# Substitutions in a minibinder against a Bursaphelenchus galectin

The target was a galectin from Bursaphelenchus.

Target sequence: MGHNFEYTNPQLPFSLPTAGGLDVNAVIDIRGRLDNRTSEDFVINLSDGDDIALHVKVRFERNRQNIAFNSFEKGKWKKEVTKDVKLHNNDPAHLVVRVTEKGYFILFNGSHLGDFEHRLPAKHIQQFDLMGGIRVESLKLENFPHVEGMRHY

Starting minibinder: MPKFEVIKKAPEPDSGSYPYLGLAKDEEGNKYRLWNIDPRTDKPKRVLLIRINSSVVLKVDVSRVKFIEQ

In silico complex, binder last:
């Protein structure tokens, strides 16, 4: 069975190994507020070594607001899927990603953005990263493998 | 401090993947994803190294990273 973890006001960047991969119904639930002091976007990655199975970028630049999904495979970015959204600095942000049999079910601020099909196997995912322009109030990880703690310098 | 060497530059940016700079290694051969964490420039003073398949996260001065063509 998977494990549930909750981090209140975690420091970014946040990185967590997920040895054993992610099972169907693993959930990443991020609540926070967009914060352009570090970046005008924030990013999550689900990766396996040199590959990124799912890259989610939430952009809130004045002239460019969208949420992009992609994979990084064999040294290159693949076909990006992009959804237009209205986003401004200091807006609340609630990103939910659930692993499904077909891919990733993705909600943002209550809206279903669509599903991103698996391009790489979720069971091969070995690392979760969260970074960029968000002040995270709550990070919840559901049905995750048991993981070692993070090390900060 | 360990030195880090870029072993593969990120390909040309896709539509907004500016923070990813490529892959680097330390002197022991450990591999890292290299990310830009300075929102004011695409030529940062400091970079983020996230060790592959590990919880190790390092913030280092860019001078600790050697950029080498492949």
């Amino acid at each position: 069975m998977g494990h549930n973890f909750e981090y209140t006001n975690p420091q970014l960047p946040f990185s967590l190994p997920t040895a054993g991969g992610l099972d169907v119904n693993a959930v990443i639930d991020i609540r926070g507020r967009l914060d352009n002091r570090t970046s005008e976007d924030f990013v999550i990655n689900l990766s396996d070594g040199d590959d990124i199975a799912l890259h989610v970028k939430v952009r809130f630049e004045r002239n460019r607001q969208n949420i992009a999904f992609n994979s990084f495979e064999k040294g290159k970015w693949k076909k990006e899927v992009t959804k237009d959204v209205k986003l401004h600095n200091n807006d609340p942000a609630h990103l939910v990603v659930r692993v499904t049999e077909k891919g990733y079910f993705i909600l943002f601020n209550g809206s279903h953005l669509g599903d991103f099909e698996h391009r790489l196997p979720a069971k091969h995912i070995q690392q979760f990263d969260l970074m960029g322009g968000i002040r995270v109030e709550s990070l919840k990880l559901e049905n995750f493998p048991h993981v070692e703690g993070m090390r900060h310098y | 401090m360990p030195k880090f060497e870029v072993i593969k530059k990120a390909p040309e940016p896709d539509s907004g993947s500016y923070p990813y700079l490529g892959l680097a290694k330390d002197e022991e051969g450990n591999k890292y994803r290299l990310w830009n964490i300075d929102p004011r420039t695409d030529k940062p003073k400091r970079v983020l190294l996230i060790r592959i398949n590990s919880s190790v996260v390092l913030k280092v001065d860019v001078s600790r990273v050697k950029f080498i063509e492949q």

All structures and effects described here came from computational prediction, and none was measured at the bench.

## 1. Ser15Trp

Binder Ser15, in a loop, hydrogen-bonded to target Glu80 and, through its backbone, to target Arg64. With tryptophan there, predicted affinity decreased. The variant could not be placed reliably, perhaps because an indole was too bulky for this polar spot. The starting design remained the incumbent.

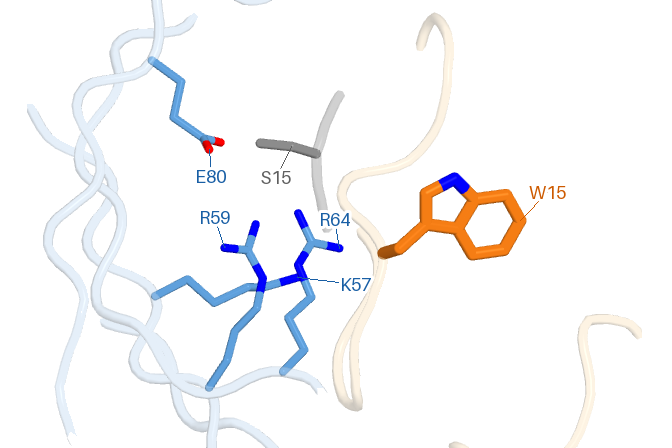
Ser15Trp near target Lys57, Arg59, Arg64 and Glu80, with the old side chain gray, the new one orange and target residues blue. Each close-up shows one of several predicted models, with close polar atoms joined by dashes; the text counts only contacts that most of the models share.

## 2. Val56Glu

The binder's loop residue Val56 only grazed target Arg151 and Tyr153. Predicted affinity was essentially unchanged, and the substitution was not kept. Glutamate found no lasting partner, suggesting that this position contributed little.

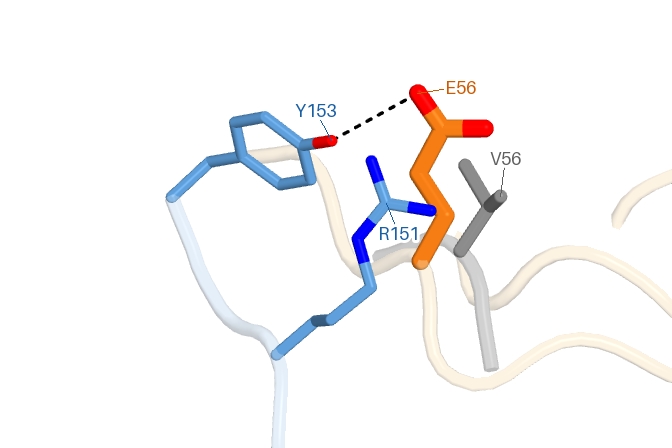
Val56Glu beside target Arg151 and Tyr153.

## 3. Ser15Gly

This step removed the binder side chain at position 15, where serine engaged target Glu80 and Arg64. Predicted affinity held level, so the incumbent stood. Glycine made a backbone hydrogen bond to target Lys57, while binder Asp14 and Tyr18 gained backbone bonds to target Arg59 and Asp41. The loop apparently could compensate for losing a side chain more readily than it could accommodate a large one.

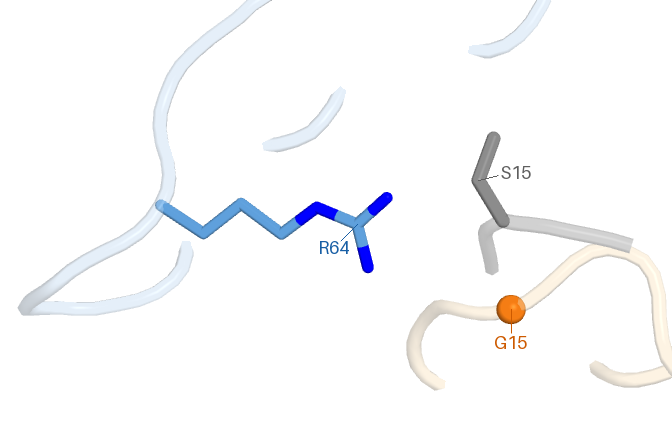
Ser15Gly with target Arg64.

## 4. Ser55Pro

In another binder loop, Ser55 hydrogen-bonded to the backbone of target Gly149 and lay against Met150. The substitution made no appreciable difference to predicted affinity and was set aside. Proline packed against target Pro17 and Met150, possibly offsetting the lost hydrogen bond.

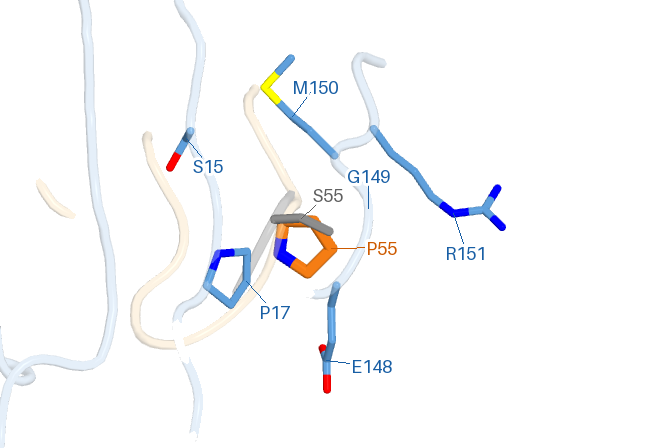
Ser55Pro near target Pro17, Gly149 and Met150.

## 5. Pro39Tyr

Binder Pro39 sat in a loop resting on target Thr38 and Ser39. Tyrosine increased predicted affinity, and this variant became the incumbent. It packed against the same residues, so the contacts offered no clear explanation for the gain.

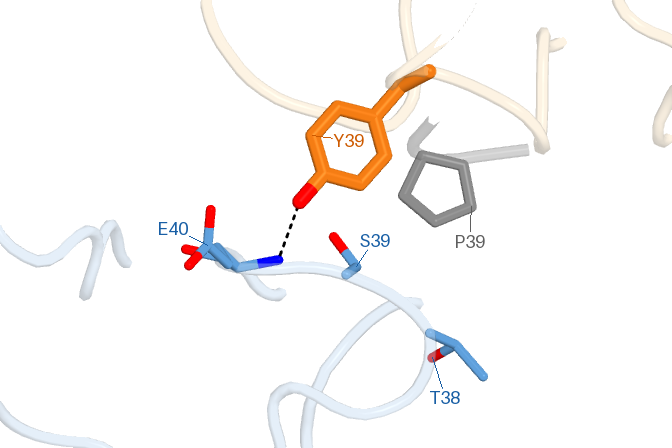
Pro39Tyr against target Thr38, Ser39 and Glu40.

## 6. Ser55Pro

Proline was tried again at binder position 55, now alongside Tyr39. In this incumbent, Ser55 merely brushed target Ser15 and Pro17. Predicted affinity decreased, and the variant was dropped. No dependable binding mode emerged. The loop's surroundings differed from those in step 4, which may explain why the same backbone restriction was now less well tolerated.

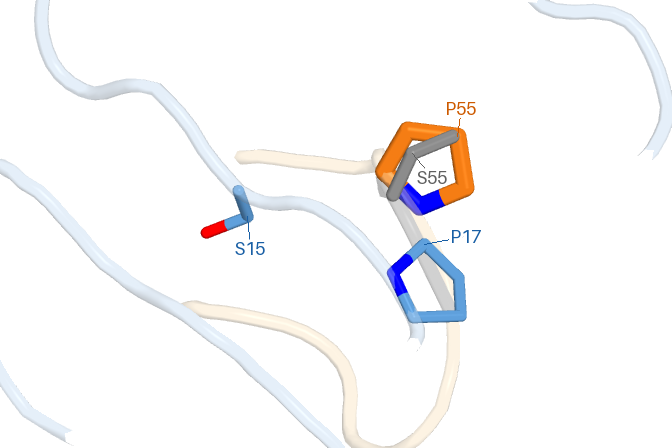
Ser55Pro beside target Ser15 and Pro17.

## 7. Trp35Tyr

Trp35, on the binder's third strand, covered Asn45, His55 and Met131 on the target's strands. A decrease in predicted affinity followed, and tryptophan stayed. The variant's placement was uncertain; the smaller ring probably could not span this patch as the indole did.

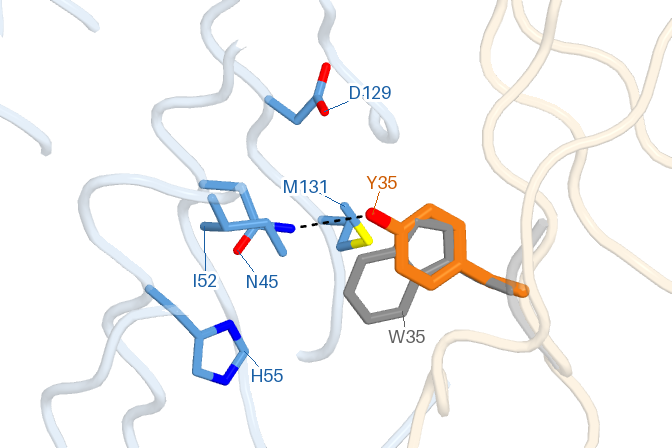
Trp35Tyr over target Asn45, Ile52, His55, Asp129 and Met131.

## 8. Arg64Glu

The binder's own Arg64 lay in a loop with no persistent target contact. Reversing its charge decreased predicted affinity, leaving the incumbent in place. Glutamate likewise stayed clear of the target, although binder Ser15 gained a backbone hydrogen bond to target Arg59. These contacts did not account for the loss.

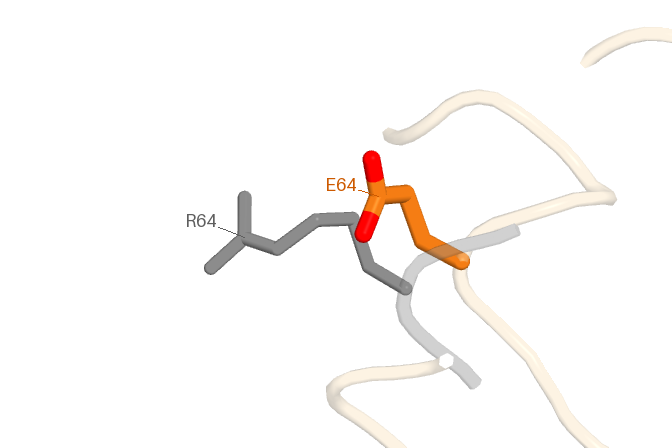
Arg64Glu on the binder, with no target residue close enough to show.

## 9. Gly16Gln

Binder Gly16, a loop residue, lightly touched target Asp41 and Lys57. Predicted affinity decreased sharply with glutamine, which was discarded. The complex no longer had a well-defined arrangement. The loop may have needed a backbone conformation favored by glycine, or lacked room for a side chain.

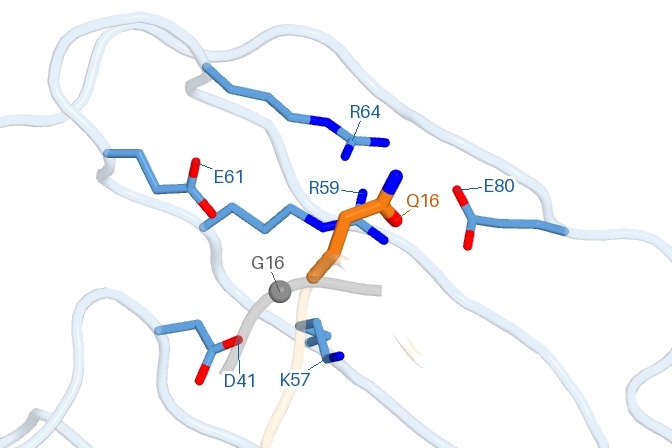
Gly16Gln near target Asp41, Lys57, Arg59, Glu61, Arg64 and Glu80.

## 10. Pro13Ala

In the same binder loop, Pro13 made only glancing contact with target Trp77. Alanine decreased predicted affinity and was not adopted. The variant docked unconvincingly, and with so little direct contact at stake, proline's role was plausibly to hold the loop in shape.

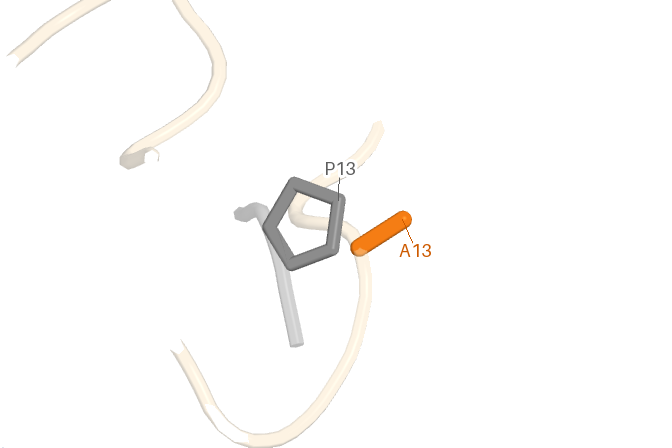
Pro13Ala on the binder, with no target residue within drawing range.

## 11. Tyr18Arg

The ring of the binder's loop residue Tyr18 lay against target Met131 and Gly132. Predicted affinity decreased, so tyrosine was retained. Arginine found no stable partner and the binder shifted. Despite some new packing, binder Arg33 lost its hydrogen bond to target Ser47, and binder Leu23 and Trp35 left target Asp50 and Asn45, respectively. The ring had probably helped to seat the wider interface.

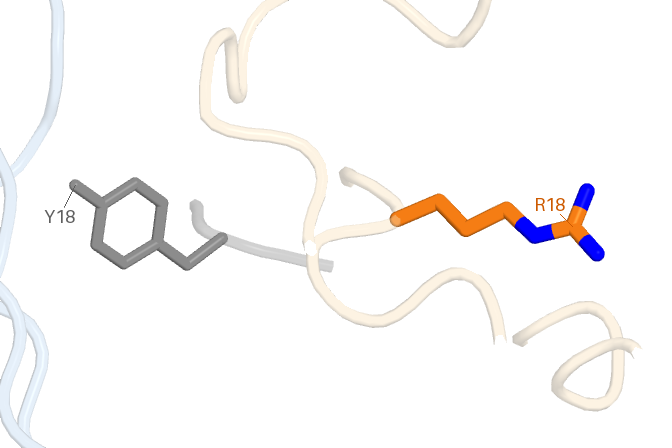
Tyr18Arg on the binder, with no target residue near enough to appear.

## 12. Lys59Trp

Lys59, on the binder's fifth strand, leaned on target Pro13. This substitution decreased predicted affinity and was not carried forward. No trustworthy complex was obtained, perhaps because a rigid indole could not follow the surface as lysine's flexible chain had.

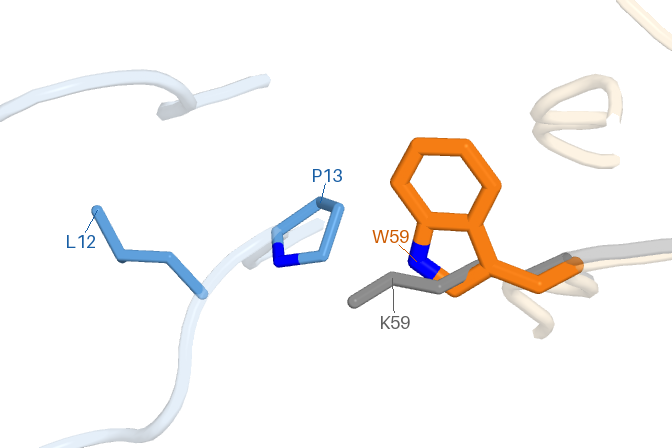
Lys59Trp beside target Leu12 and Pro13.

## 13. Ile50Tyr

From the binder's fourth strand, Ile50 packed against target Asp129 and Met131. The decrease in predicted affinity was large, and the incumbent was unchanged. The variant had no clear position on the target. A longer aromatic side chain likely crowded a site that suited compact isoleucine.

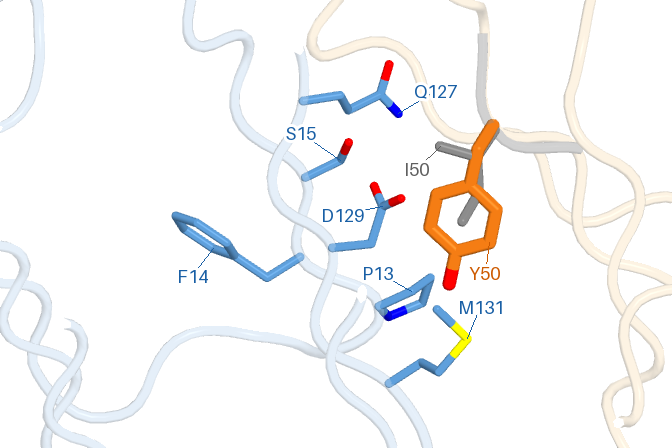
Ile50Tyr among target Pro13, Phe14, Ser15, Gln127, Asp129 and Met131.

## 14. Ser55Lys

Binder Ser55, at the fringe of target Ser15 and Pro17, was next exchanged for lysine. Predicted affinity decreased, and serine was kept. Lysine skimmed the same residues, adding length and charge without gaining a partner, but the contacts revealed no definite cause.

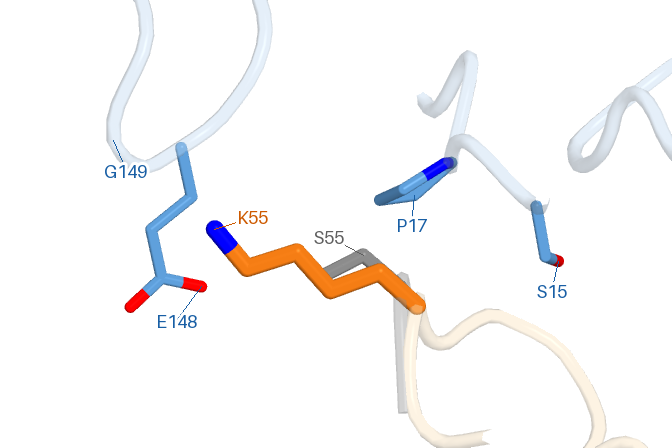
Ser55Lys near target Ser15, Pro17, Glu148 and Gly149.

## 15. Ser17Arg

The binder's loop residue Ser17 hydrogen-bonded to target Asp41 and, by its backbone, to target Lys57. Arginine decreased predicted affinity and was passed over. It formed a salt bridge with target Glu61, packed along target Ser39, Glu40 and Asp41, and made a backbone hydrogen bond to Asp41. Binder Ser15 and Tyr18 also gained contacts. Losing serine's original bonds and rearranging the loop may have cost more than all this returned.

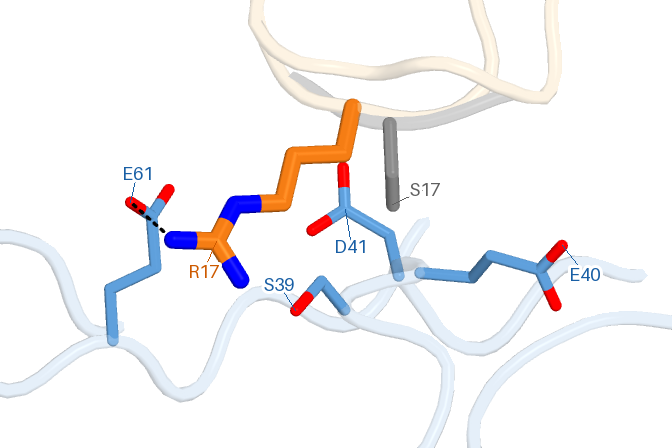
Ser17Arg with target Ser39, Glu40, Asp41 and Glu61.

## 16. Pro19Arg

Further along that binder loop, Pro19 had no consistent contact with the target in the incumbent. Predicted affinity increased greatly, making the Pro19Arg/Pro39Tyr design the new incumbent. Arginine formed a salt bridge with target Asp41 and a hydrogen bond to target Ser39, despite the nearby positive charge of target Lys57. Binder Tyr18 meanwhile left target Met131 to pack against His55 and Lys57 and hydrogen-bond to Asn70. The gain probably reflected both the charge pairing and this reseating of the ring.

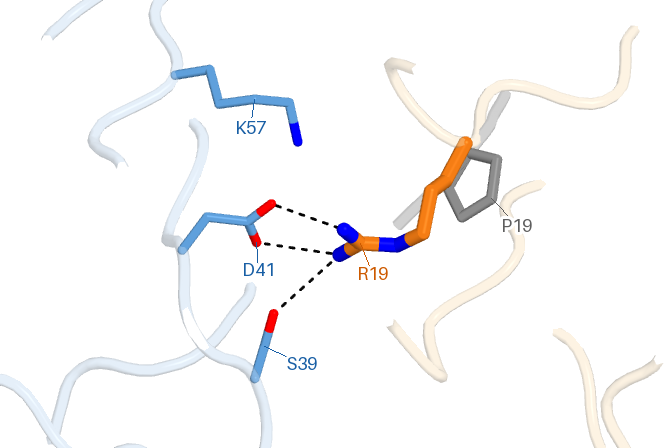
Pro19Arg near target Ser39, Asp41 and Lys57.

## 17. Arg19Ser

Binder Arg19, paired with target Asp41 and Ser39, was shortened to serine. Predicted affinity decreased steeply, and arginine remained. Serine held no steady contact, and binder Pro11 and Pro13 lost interactions with target Trp77, as did binder Ser15 with target Glu80. New contacts, including a salt bridge from binder Asp14 to target Lys57, did not compensate. This suggested that the previous gain depended on arginine's reach and charge, beyond simply removing proline.

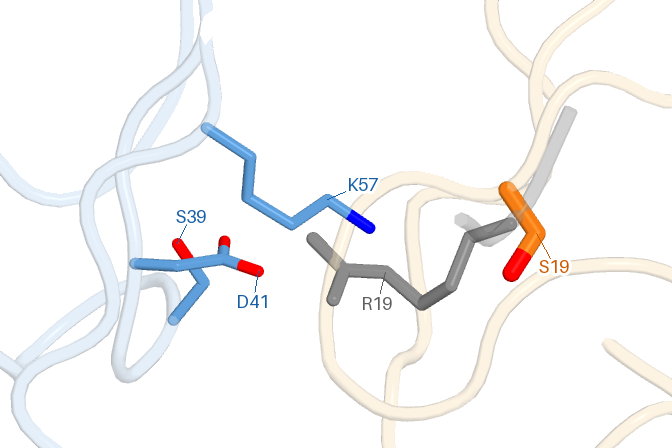
Arg19Ser near target Ser39, Asp41 and Lys57.

## 18. Tyr39Asp

Binder Tyr39 now lay across target Thr38, Ser39 and Glu40. Aspartate left predicted affinity about where it was, and did not displace the incumbent. It packed against target Ser39 and hydrogen-bonded to the backbone of Glu40, although close to that residue's negative charge. Binder Arg19 lost its bond to target Ser39, and binder Pro11 its contact with target Phe72. The new bond may have balanced these costs; an aromatic ring was evidently not essential.

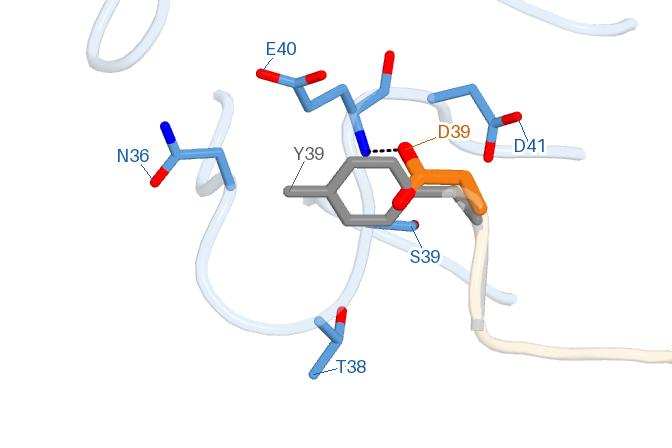
Tyr39Asp along target Asn36, Thr38, Ser39, Glu40 and Asp41.

## 19. Tyr39Lys

Lysine was then placed at binder position 39, where tyrosine covered the target's Thr38 to Glu40 stretch. Predicted affinity decreased markedly, and tyrosine was retained. Lysine made a salt bridge with target Glu40 but gave up the packing. Although binder Ser15 and Ser17 found new contacts, Ser15 lost target Glu80, and binder Tyr18 came away from target His55 and Lys57. Disturbance of that loop probably outweighed the charge pair.

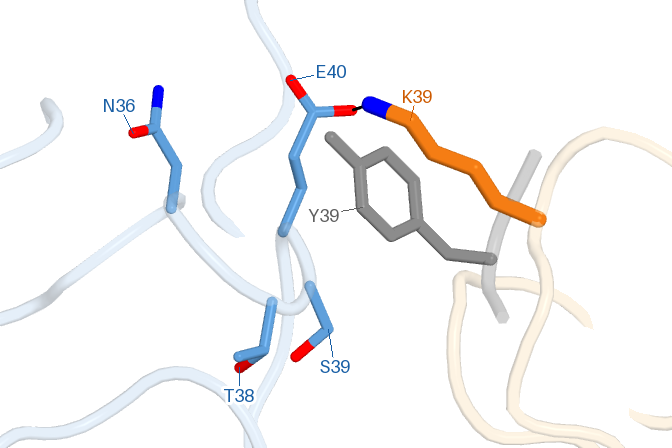
Tyr39Lys along target Asn36, Thr38, Ser39 and Glu40.

## What this target wants from a binder

The best design was Pro19Arg/Pro39Tyr, with a confidently modelled interface and a large increase in predicted affinity over the start.

Final sequence: MPKFEVIKKAPEPDSGSYRYLGLAKDEEGNKYRLWNIDYRTDKPKRVLLIRINSSVVLKVDVSRVKFIEQ

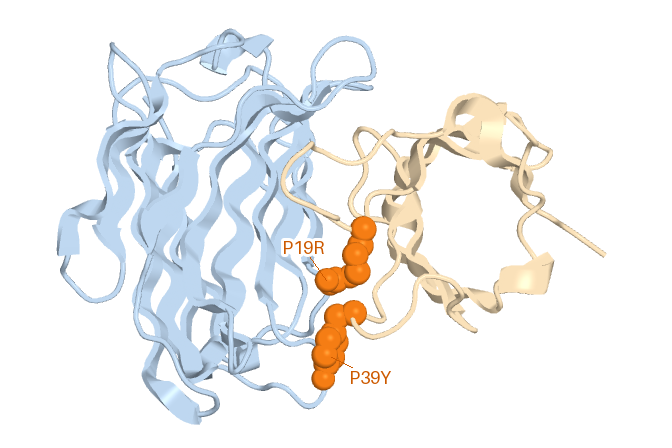
The final complex, with the target pale blue, the binder pale orange and the Pro19Arg/Pro39Tyr side chains as orange spheres.

In the binder's loop around positions 13 to 19, the predictions favored arginine at 19 to reach target Asp41, and tyrosine at 18 to pack among target His55, Lys57, Asn70, Trp77 and Glu80. They also favored proline at 13, glycine at 16 and small residues at 15 and 17.

On the binder's strands, the preferred side chains were a broad indole at 35 and a compact hydrophobe at 50, both touching target Met131, and lysine over tryptophan at 59. Tyrosine and aspartate served comparably at 39, and serine was the safest choice at 55. Other modelled contacts were never varied: binder Pro11 and Tyr20 with target Phe72 and Trp77, binder Lys31 with target Asp50, and binder Arg33 with target Ser47 and Gln127.

The predictions argued against added bulk at binder positions 15, 16 and 50, and against charge reversal at 64. Positive charge helped only in the right place: it was favored at 19 but disfavored at 17, 18, 39 and 55, even where it formed a salt bridge.